# Fitting a nanobody to a lysine-rich surface of MoaC

A surface crowded with charged side chains is a difficult one to bind. Its lysines and carboxylates are flexible and well hydrated, so a binder must repay the cost of displacing their water with accurately placed salt bridges, hydrogen bonds and packing. The site examined here, on the probable cyclic pyranopterin monophosphate synthase (MoaC) of *Pyrobaculum aerophilum*, posed this problem, offering many lysines, several acidic residues and only scattered hydrophobic groups.

Target sequence: MIVDISKKPDVFRYARASANADVKKCNTAVAAKAATVASRYLPFLHPLPLSATAWCKDGKFYVEGIAHWQTGVEMDVLFGVLVGLLGSGAVKIENLRVEIKQKQTTPPIIENVNTSEAPITREGDLVASAYGRMKVVNLDIVKNPVEKGHPIYAAQTAAALNAKRLCELLGGPCPSVQHFKIEIITSDSVEVRTFIKARDITPAPEALFSAGVALLTIWDMIKKYEKDENGQYPYTYISELHLD

Starting nanobody (VHH) sequence: EVQLVESGGGLVQPGGSLTLSCAASGFTFSEYDLAWYRQAPGKKRELVAAIYSGGSTLYMDSVKGRFTISRDNAKNSVYLQMNSLRAEDTAVYYCARDSGYDEYFDYWGQGTLVTVSS

In silico complex, binder last:
Amino acid sequence: MIVDISKKPDVFRYARASANADVKKCNTAVAAKAATVASRYLPFLHPLPLSATAWCKDGKFYVEGIAHWQTGVEMDVLFGVLVGLLGSGAVKIENLRVEIKQKQTTPPIIENVNTSEAPITREGDLVASAYGRMKVVNLDIVKNPVEKGHPIYAAQTAAALNAKRLCELLGGPCPSVQHFKIEIITSDSVEVRTFIKARDITPAPEALFSAGVALLTIWDMIKKYEKDENGQYPYTYISELHLD
Amino acid sequence: EVQLVESGGGLVQPGGSLTLSCAASGFTFSEYDLAWYRQAPGKKRELVAAIYSGGSTLYMDSVKGRFTISRDNAKNSVYLQMNSLRAEDTAVYYCARDSGYDEYFDYWGQGTLVTVSS
């Protein structure tokens, strides 16, 4: 279910997300663009007119966004960081998290847009596997239906659909997917493993993307219970996301 | 001003029962989701149960079948019936109100202590 927001007022919504990754050149243009279209990829997000900017500094990649709208923007900027890092060639991503989210009556300032674009290149095996881990406070919720639906089943479906869609965001050649498999388990955290076989080019970015989308879908479906009394996420984040 | 006031905590033996109550004021109670959270010493605050404005409920696995959340919109109150209590249920229990629109619990009571000990 997409939550009914028909009675919510428009306010200025701000969020900043970040992750650690070792990349040579940051694709900030892809990140900013991806954030503006995140609702097309994460199935329970409301569409909104997002303005986004991205940058990197000291081994961290950042996306921030603002909208004058009925919903928060934290999932959109998380998605922007994920896609921006994949568009930057990242094979290992750590600590993908919301640094802050805010509501304001006046526009927040989004400063400094430092954009760069580079086409990604794809070399590697035609079979790829990825692993991701997300820390959550309420692990039991992930295993049970919530008002929005079943988090694990929704994440499996979202990942499968998105395994074929990363190239819409990055451009360039698309792998012809021949097989996709996903396993989601709950231990002391939410763990995901994706496996992709492709015909022509490596699906390694798609293995990472589909794993990240699975975790972000779960996060979006349970976020009501993960936020503290100030609407922040002190304990919820994707701790690692990497190729096997 | 929004207020949530918990009551009904106390000392109980294992296998016993308690009913927690939360009296709400300062908002249109029937339009909001309510939840019970708990915090044991040295642990993070965790969800116990939630009840939506439409009346549907959500329970954590650790309490499912033993605890029942309910609401009375005429009395602006939410309840937690706790049966078959165990030592691990010992915690401060908090009533919380969902903001309805922002998908988080924005107002919290001060808590009521439940101790399960022989």
């Amino acid at each position: 279910m997409i939550v009914d927001i028909s009675k919510k007022p428009d306010v200025f919504r701000y969020a900043r997300a970040s992750a650690n990754a070792d990349v040579k050149k940051c694709n900030t243009a892809v990140a900013a663009k991806a954030a503006t279209v995140a609702s097309r990829y994460l199935p329970f997000l409301h569409p909104l007119p997002l303005s986004a900017t991205a940058w990197c500094k000291d081994g961290k990649f950042y996306v921030e966004g603002i909208a004058h709208w009925q919903t928060g923007v934290e999932m959109d900027v998380l998605f922007g960081v994920l896609v921006g890092l994949l568009g930057s060639g990242a094979v290992k991503i750590e600590n993908l998290r919301v640094e802050i989210k805010q509501k304001q009556t006046t526009p927040p300032i989004i400063e400094n847009v430092n954009t760069s674009e580079a086409p990604i290149t794809r070399e590697g095996d035609l079979v790829a596997s990825a692993y991701g881990r997300m820390k959550v406070v309420n692990l039991d919720i992930v295993k049970n239906p919530v008002e929005k639906g079943h988090p694990i089943y929704a994440a499996q479906t979202a990942a499968a659909l998105n395994a074929k869609r990363l190239c819409e965001l990055l451009g360039g050649p698309c792998p012809s997917v021949q097989h996709f498999k996903i396993e989601i388990i709950t231990s002391d955290s939410v763990e995901v493993r994706t496996f992709i076989k492709a015909r022509d080019i490596t699906p390694a970015p798609e293995a990472l993307f589909s794993a990240g989308v699975a975790l972000l879908t779960i996060w979006d479906m349970i976020k009501k219970y993960e936020k503290d009394e100030n609407g922040q996420y002190p304990y919820t984040y994707i701790s690692e996301l990497h190729l096997d | 001003e929004v207020q949530l006031v918990e009551s009904g905590g106390g000392l109980v033996q294992p296998g016993g029962s308690l009913t927690l109550s939360c009296a709400a004021s300062g908002f249109t109670f029937s339009e909001y989701d309510l939840a019970w959270y708990r915090q044991a010493p040295g642990k993070k605050r965790e969800l116990v149960a939630a009840i939506y404005s439409g009346g549907s409920t959500l329970y954590m696995d650790s309490v499912k079948g033993r605890f029942t959340i309910s609401r009375d919109n005429a009395k602006n109150s939410v309840y937690l019936q706790m049966n078959s209590l165990r030592a691990e249920d010992t915690a401060v229990y908090y009533c919380a109100r969902d903001s309805g629109y922002d998908e988080y619990f924005d107002y919290w009571g001060q808590g009521t202590l439940v101790t399960v000990s022989s």

All structures and binding outcomes described here came from computation, and none was measured. Residues are numbered sequentially along each chain, without an antibody numbering scheme.

In the starting model, binder CDR3 residues D98, D102 and E103 formed salt bridges with basic target residues, while F105 lay against target K224 and Y225. The binder's framework also took part, with L47 and M60 touching target I141. Each step applied one or more mutations to the binder and was compared with the running best from which it was made.

## 1. S99L

Binder S99, in CDR3, had no stable contact with the target. Replacing it with leucine left predicted affinity essentially unchanged, and the starting design remained the running best. L99 only grazed target K103, while neighbouring binder residues gained some contacts and lost others. The added hydrophobic surface probably found too little to pack against.

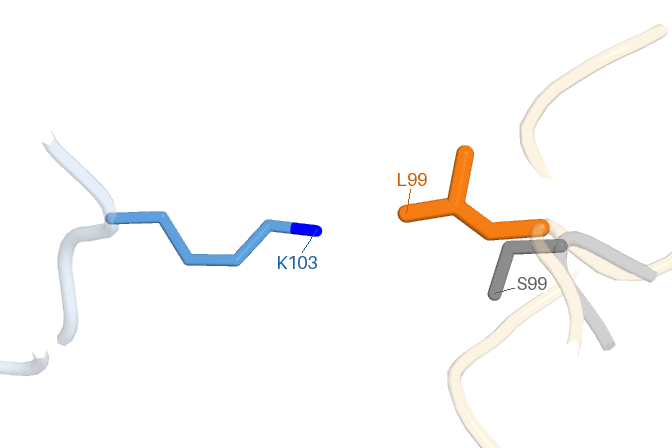
S99L near target K103, with the old side chain in gray, the new one in orange and the target in blue. The close-ups each come from a single predicted structure, whose polar contacts are dashed; only those that persist from model to model count as bonds in the text.

## 2. D33E

This mutation lengthened an acidic CDR1 side chain that formed a salt bridge with target K224 but sat near the like charge of target E147. Predicted affinity held level, and D33 was retained. The glutamate kept the bridge, avoided E147, and both packed against and hydrogen-bonded to target Y225. These apparent gains may have been offset by its greater flexibility or by contacts lost elsewhere.

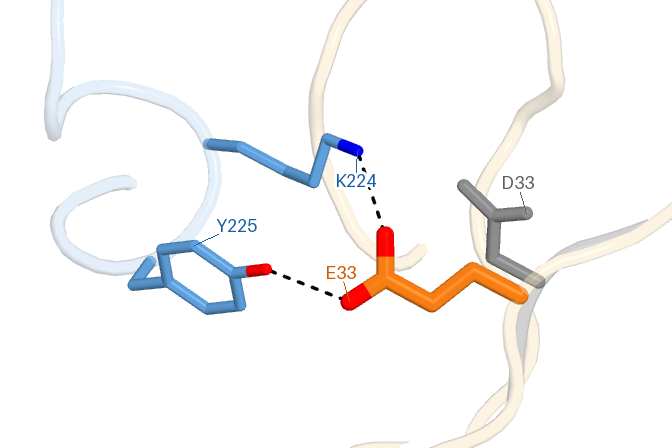
D33E with target K224 and Y225.

## 3. Y101Q

Glutamine replaced a CDR3 tyrosine that rested against target K7 and K8 and made a backbone hydrogen bond to K8. No appreciable change in predicted affinity followed, so the mutation was dropped. Q101 preserved the backbone bond, packed against target P9 and K103, and hydrogen-bonded to target R13. The aromatic ring thus seemed replaceable by a polar group with contacts of its own.

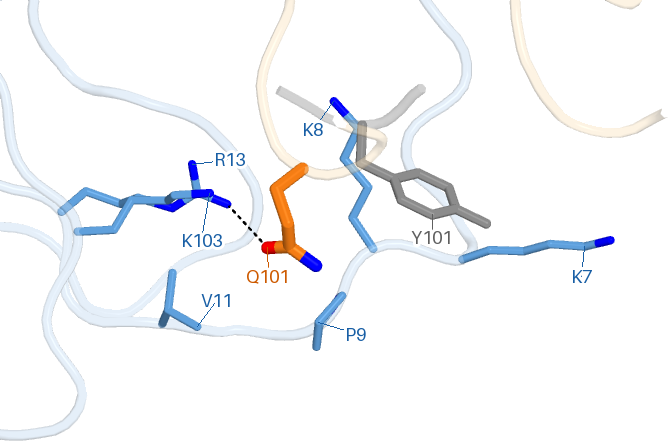
Y101Q among target K7, K8, P9, V11, R13 and K103.

## 4. G100Y

The CDR3 glycine at position 100, which lacked any persistent target contact, was changed to tyrosine. Predicted affinity rose slightly, and the variant became the running best. Y100 merely brushed target K7, which hardly explained the gain. Replacing glycine may have restricted the loop's motion.

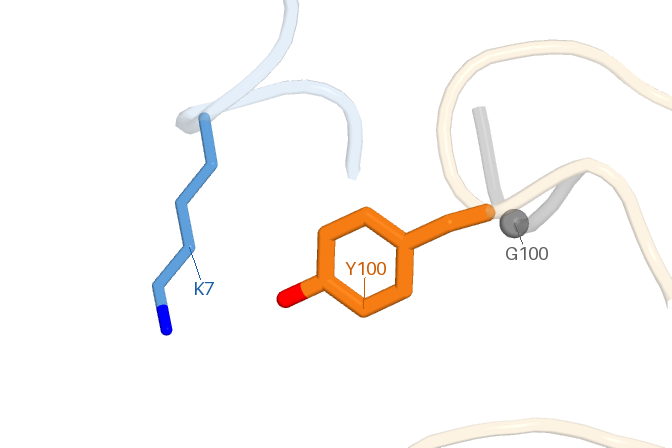
G100Y beside target K7.

## 5. Y100P/Y101W

Adjacent CDR3 tyrosines were mutated together. Y100 had lightly touched target K7, and Y101 had packed against target K8 and P9 with a backbone hydrogen bond to K8. Predicted affinity stayed about the same, and the pair was not adopted.

P100 grazed target K8 and P9, while W101 covered target P9, V11 and K103 and made a backbone hydrogen bond to R13. Binder D102 exchanged its salt bridges to target R13 and K103 for ones to K101 and K227, and approached the like charge of target E74. The loop appeared to have found a different but comparable arrangement.

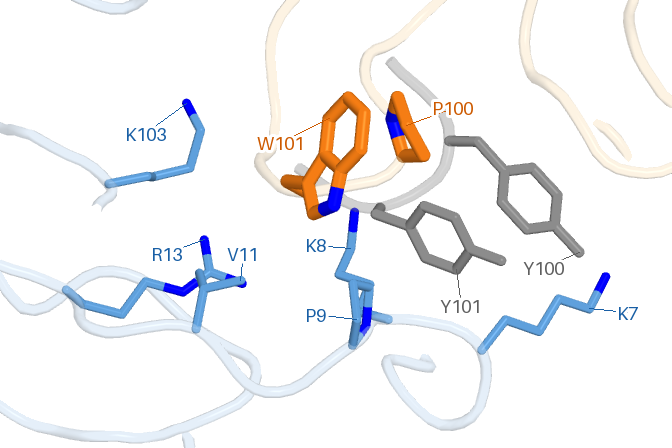
Y100P/Y101W with target K7, K8, P9, V11, R13 and K103.

## 6. S99N/Y100P

In CDR3, asparagine replaced S99, which had no regular partner, and proline replaced Y100, at the edge of target K7. The result was a near tie in predicted affinity, leaving the running best in place. N99 made only glancing contact with target K103, as did P100 with target K8. The backbone hydrogen bond of binder Y101 moved from target K8 to R13, again suggesting an even trade.

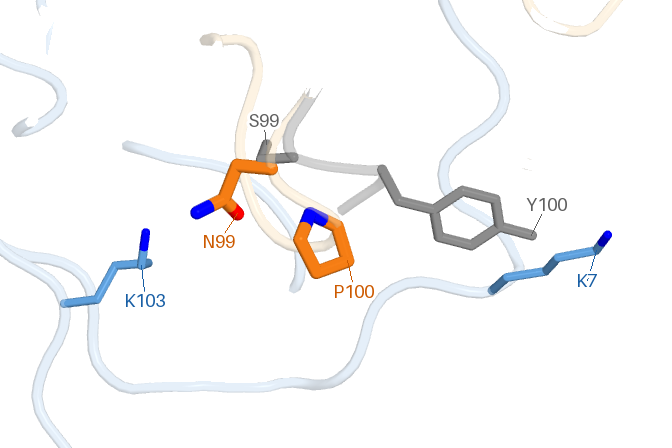
S99N/Y100P near target K7 and K103.

## 7. Y100P

Here proline alone replaced the CDR3 tyrosine that brushed target K7. Predicted affinity neither rose nor fell appreciably, and Y100 stayed. P100 made a backbone hydrogen bond to target K8, the backbone of binder Y101 switched to target R13, and binder D102 lost its bridges to target R13 and K103. Proline, with its constrained backbone, therefore seemed sufficient to rearrange the loop's contacts, though without net benefit.

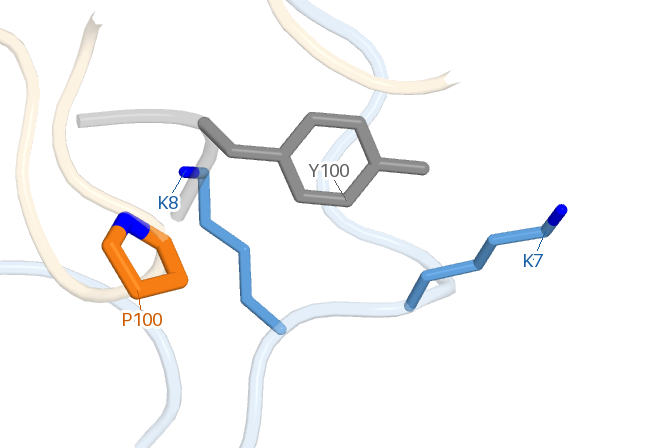
Y100P with target K7 and K8.

## 8. S56N/Y100P

Binder S56, a CDR2 residue with no stable target contact, became asparagine, and proline again replaced Y100 beside target K7. This combination also made little difference to predicted affinity and was set aside. N56 found no lasting partner, while P100 grazed target K8 and P9 and CDR3 shifted much as before. Asparagine was perhaps too short to engage the target from this position.

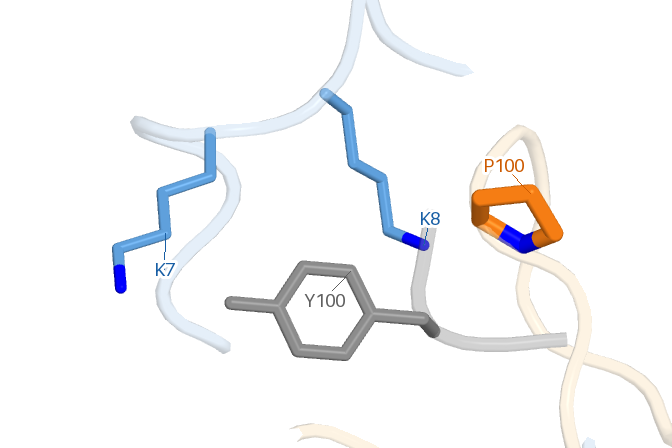
The Y100P mutation of this pair, with target K7 and K8.

## 9. Y52F

This step removed the hydroxyl from a CDR2 tyrosine that packed against target E147 and hydrogen-bonded to target Y225. Predicted affinity was about the same, and the running best kept Y52. Phenylalanine maintained the packing but lost the hydrogen bond. That bond probably contributed little, as can happen when water is an equally good partner.

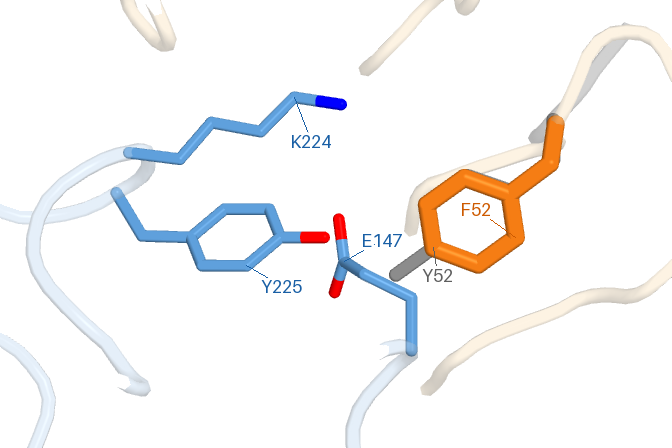
Y52F with target E147, K224 and Y225.

## 10. S56Y/Y100P

Tyrosine replaced the unengaged S56 of CDR2, and proline replaced Y100, with its marginal contact to target K7. Predicted affinity rose, and both mutations entered the running best.

Y56 packed against target V146 and E147 and hydrogen-bonded to the backbone of target P145, whereas P100 only skimmed target K8 and P9. Binder E31 also gained a salt bridge to target K7, and binder A50 met target Y225. Because Y100P had been neutral both alone and with S56N, the tyrosine was the likely source of the gain. Its ring apparently reached a target loop that the smaller side chains could not.

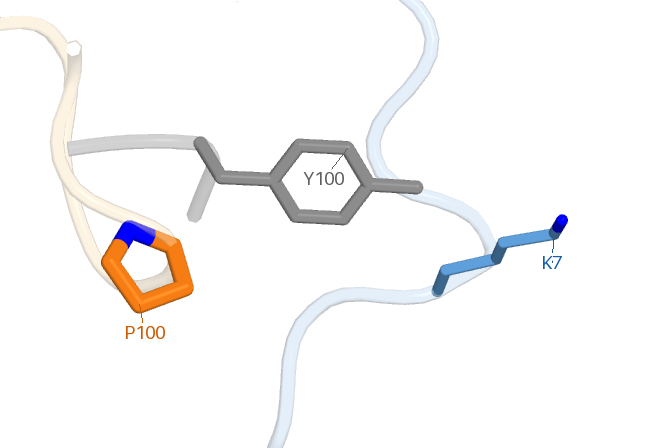
The Y100P mutation of this pair, with target K7.

## 11. A50G/Y56S

Both mutations trimmed CDR2, where A50 had touched target Y225 and Y56 had engaged target P145, V146 and E147. A slight fall in predicted affinity followed, and the variant was discarded. Neither G50 nor S56 held a stable contact, and binder Y52 no longer packed against target Y225. The loss was consistent with a useful ring at position 56, although the effect of A50G could not be separated.

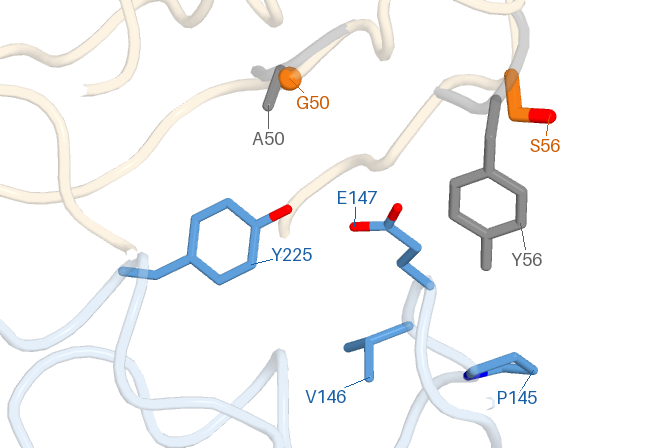
A50G/Y56S with target P145, V146, E147 and Y225.

## 12. Y32H/Y56W/S99T/Y107S

This step altered every CDR. Y56 in CDR2 had lain along target P145 to E147 and S99 in CDR3 had grazed target K8, while Y32 in CDR1 and Y107 in CDR3 had no persistent contacts. Together the mutations produced a slight rise in predicted affinity, and all were carried forward.

W56 packed across target P145, V146 and E147 without the tyrosine's hydrogen bond, and binder D98 regained packing against target K224. H32, T99 and S107 had no stable target partners. The broader indole ring was a plausible cause, but no variant isolated it.

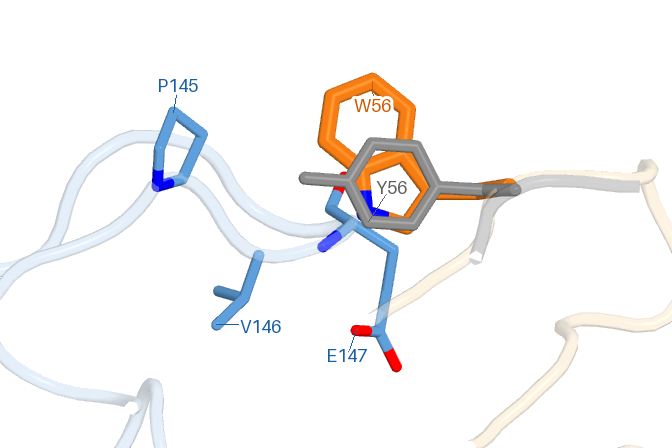
The Y56W mutation of this set, with target P145, V146 and E147.

## 13. G54S

Serine was introduced at G54, a CDR2 position with no regular target contact. Predicted affinity rose, making this the running best. S54 hydrogen-bonded to target E147, against which binder Y52 and W56 already packed. The small hydroxyl probably supplied a polar partner to a residue that those rings helped to hold in place.

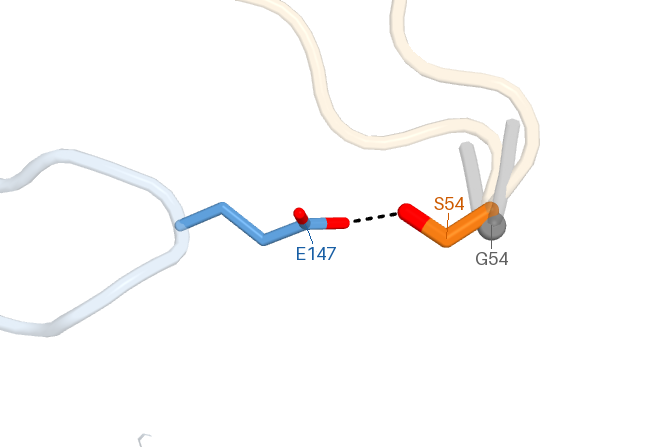
G54S beside target E147.

## 14. S54G/T99S/Y104W

In CDR2, S54, the hydrogen-bond partner of target E147, reverted to glycine. In CDR3, the unengaged T99 reverted to serine, and tryptophan replaced Y104, which had packed against target K227, E229, N230 and G231. Predicted affinity fell, and none of these mutations was kept.

W104 extended the packing to target D228, but G54 and S99 made no stable contacts. The salt bridge from binder R45 to target E229 disappeared, as did the packing of binder A50 and Y52 against target Y225. Given step 13, losing the S54 hydrogen bond probably contributed, although the other mutations may have shared responsibility.

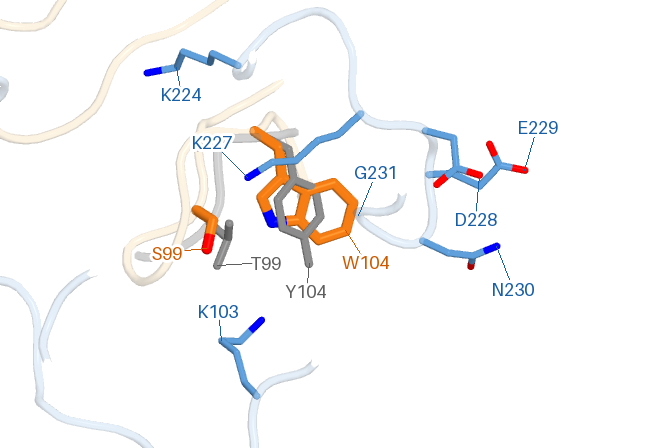
T99S and Y104W with target K103, K224 and K227 to G231.

## The final design and the requirements of the site

The best design overall came from step 13 and carried Y32H/G54S/S56W/S99T/G100P/Y107S relative to the start. Its predicted affinity was far higher than that of the starting nanobody, although confidence in the modelled interface was moderate.

Final sequence: EVQLVESGGGLVQPGGSLTLSCAASGFTFSEHDLAWYRQAPGKKRELVAAIYSSGWTLYMDSVKGRFTISRDNAKNSVYLQMNSLRAEDTAVYYCARDTPYDEYFDSWGQGTLVTVSS

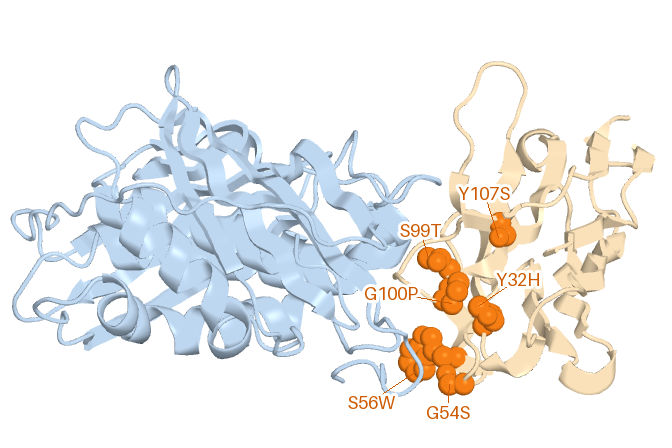
The final complex, with the target in pale blue, the binder in pale orange and the side chains that differ from the start as orange spheres.

The predictions favoured a binder that met the target's lysines with carboxylates. Binder E31 paired with target K7, D33 and D98 with target K224, D61 with target K143, D102 with target K101 and K227, and E103 with target K148 and K223. Nonpolar and aromatic groups completed the interface: binder L47, A50, Y52 and F105 surrounded target Y225, binder L58 and M60 covered target I141, and binder Y104 lay along the target loop from K227 to G231. Most of these positions were never varied, so their importance was inferred from contacts alone.

The clearest predicted gains came from CDR2, opposite target P145 to E147, where a large aromatic residue at binder position 56 and a small hydrogen-bonding serine at 54 were favoured. Binder positions 33, 52, 99 and 101 tolerated the substitutions tried, and at 100 tyrosine was slightly preferred to glycine, with proline comparable to tyrosine. The predictions argued against combinations that stripped CDR2 of its contacts, whether by shrinking positions 50 and 56 together or by returning 54 to glycine, even alongside a larger ring at 104.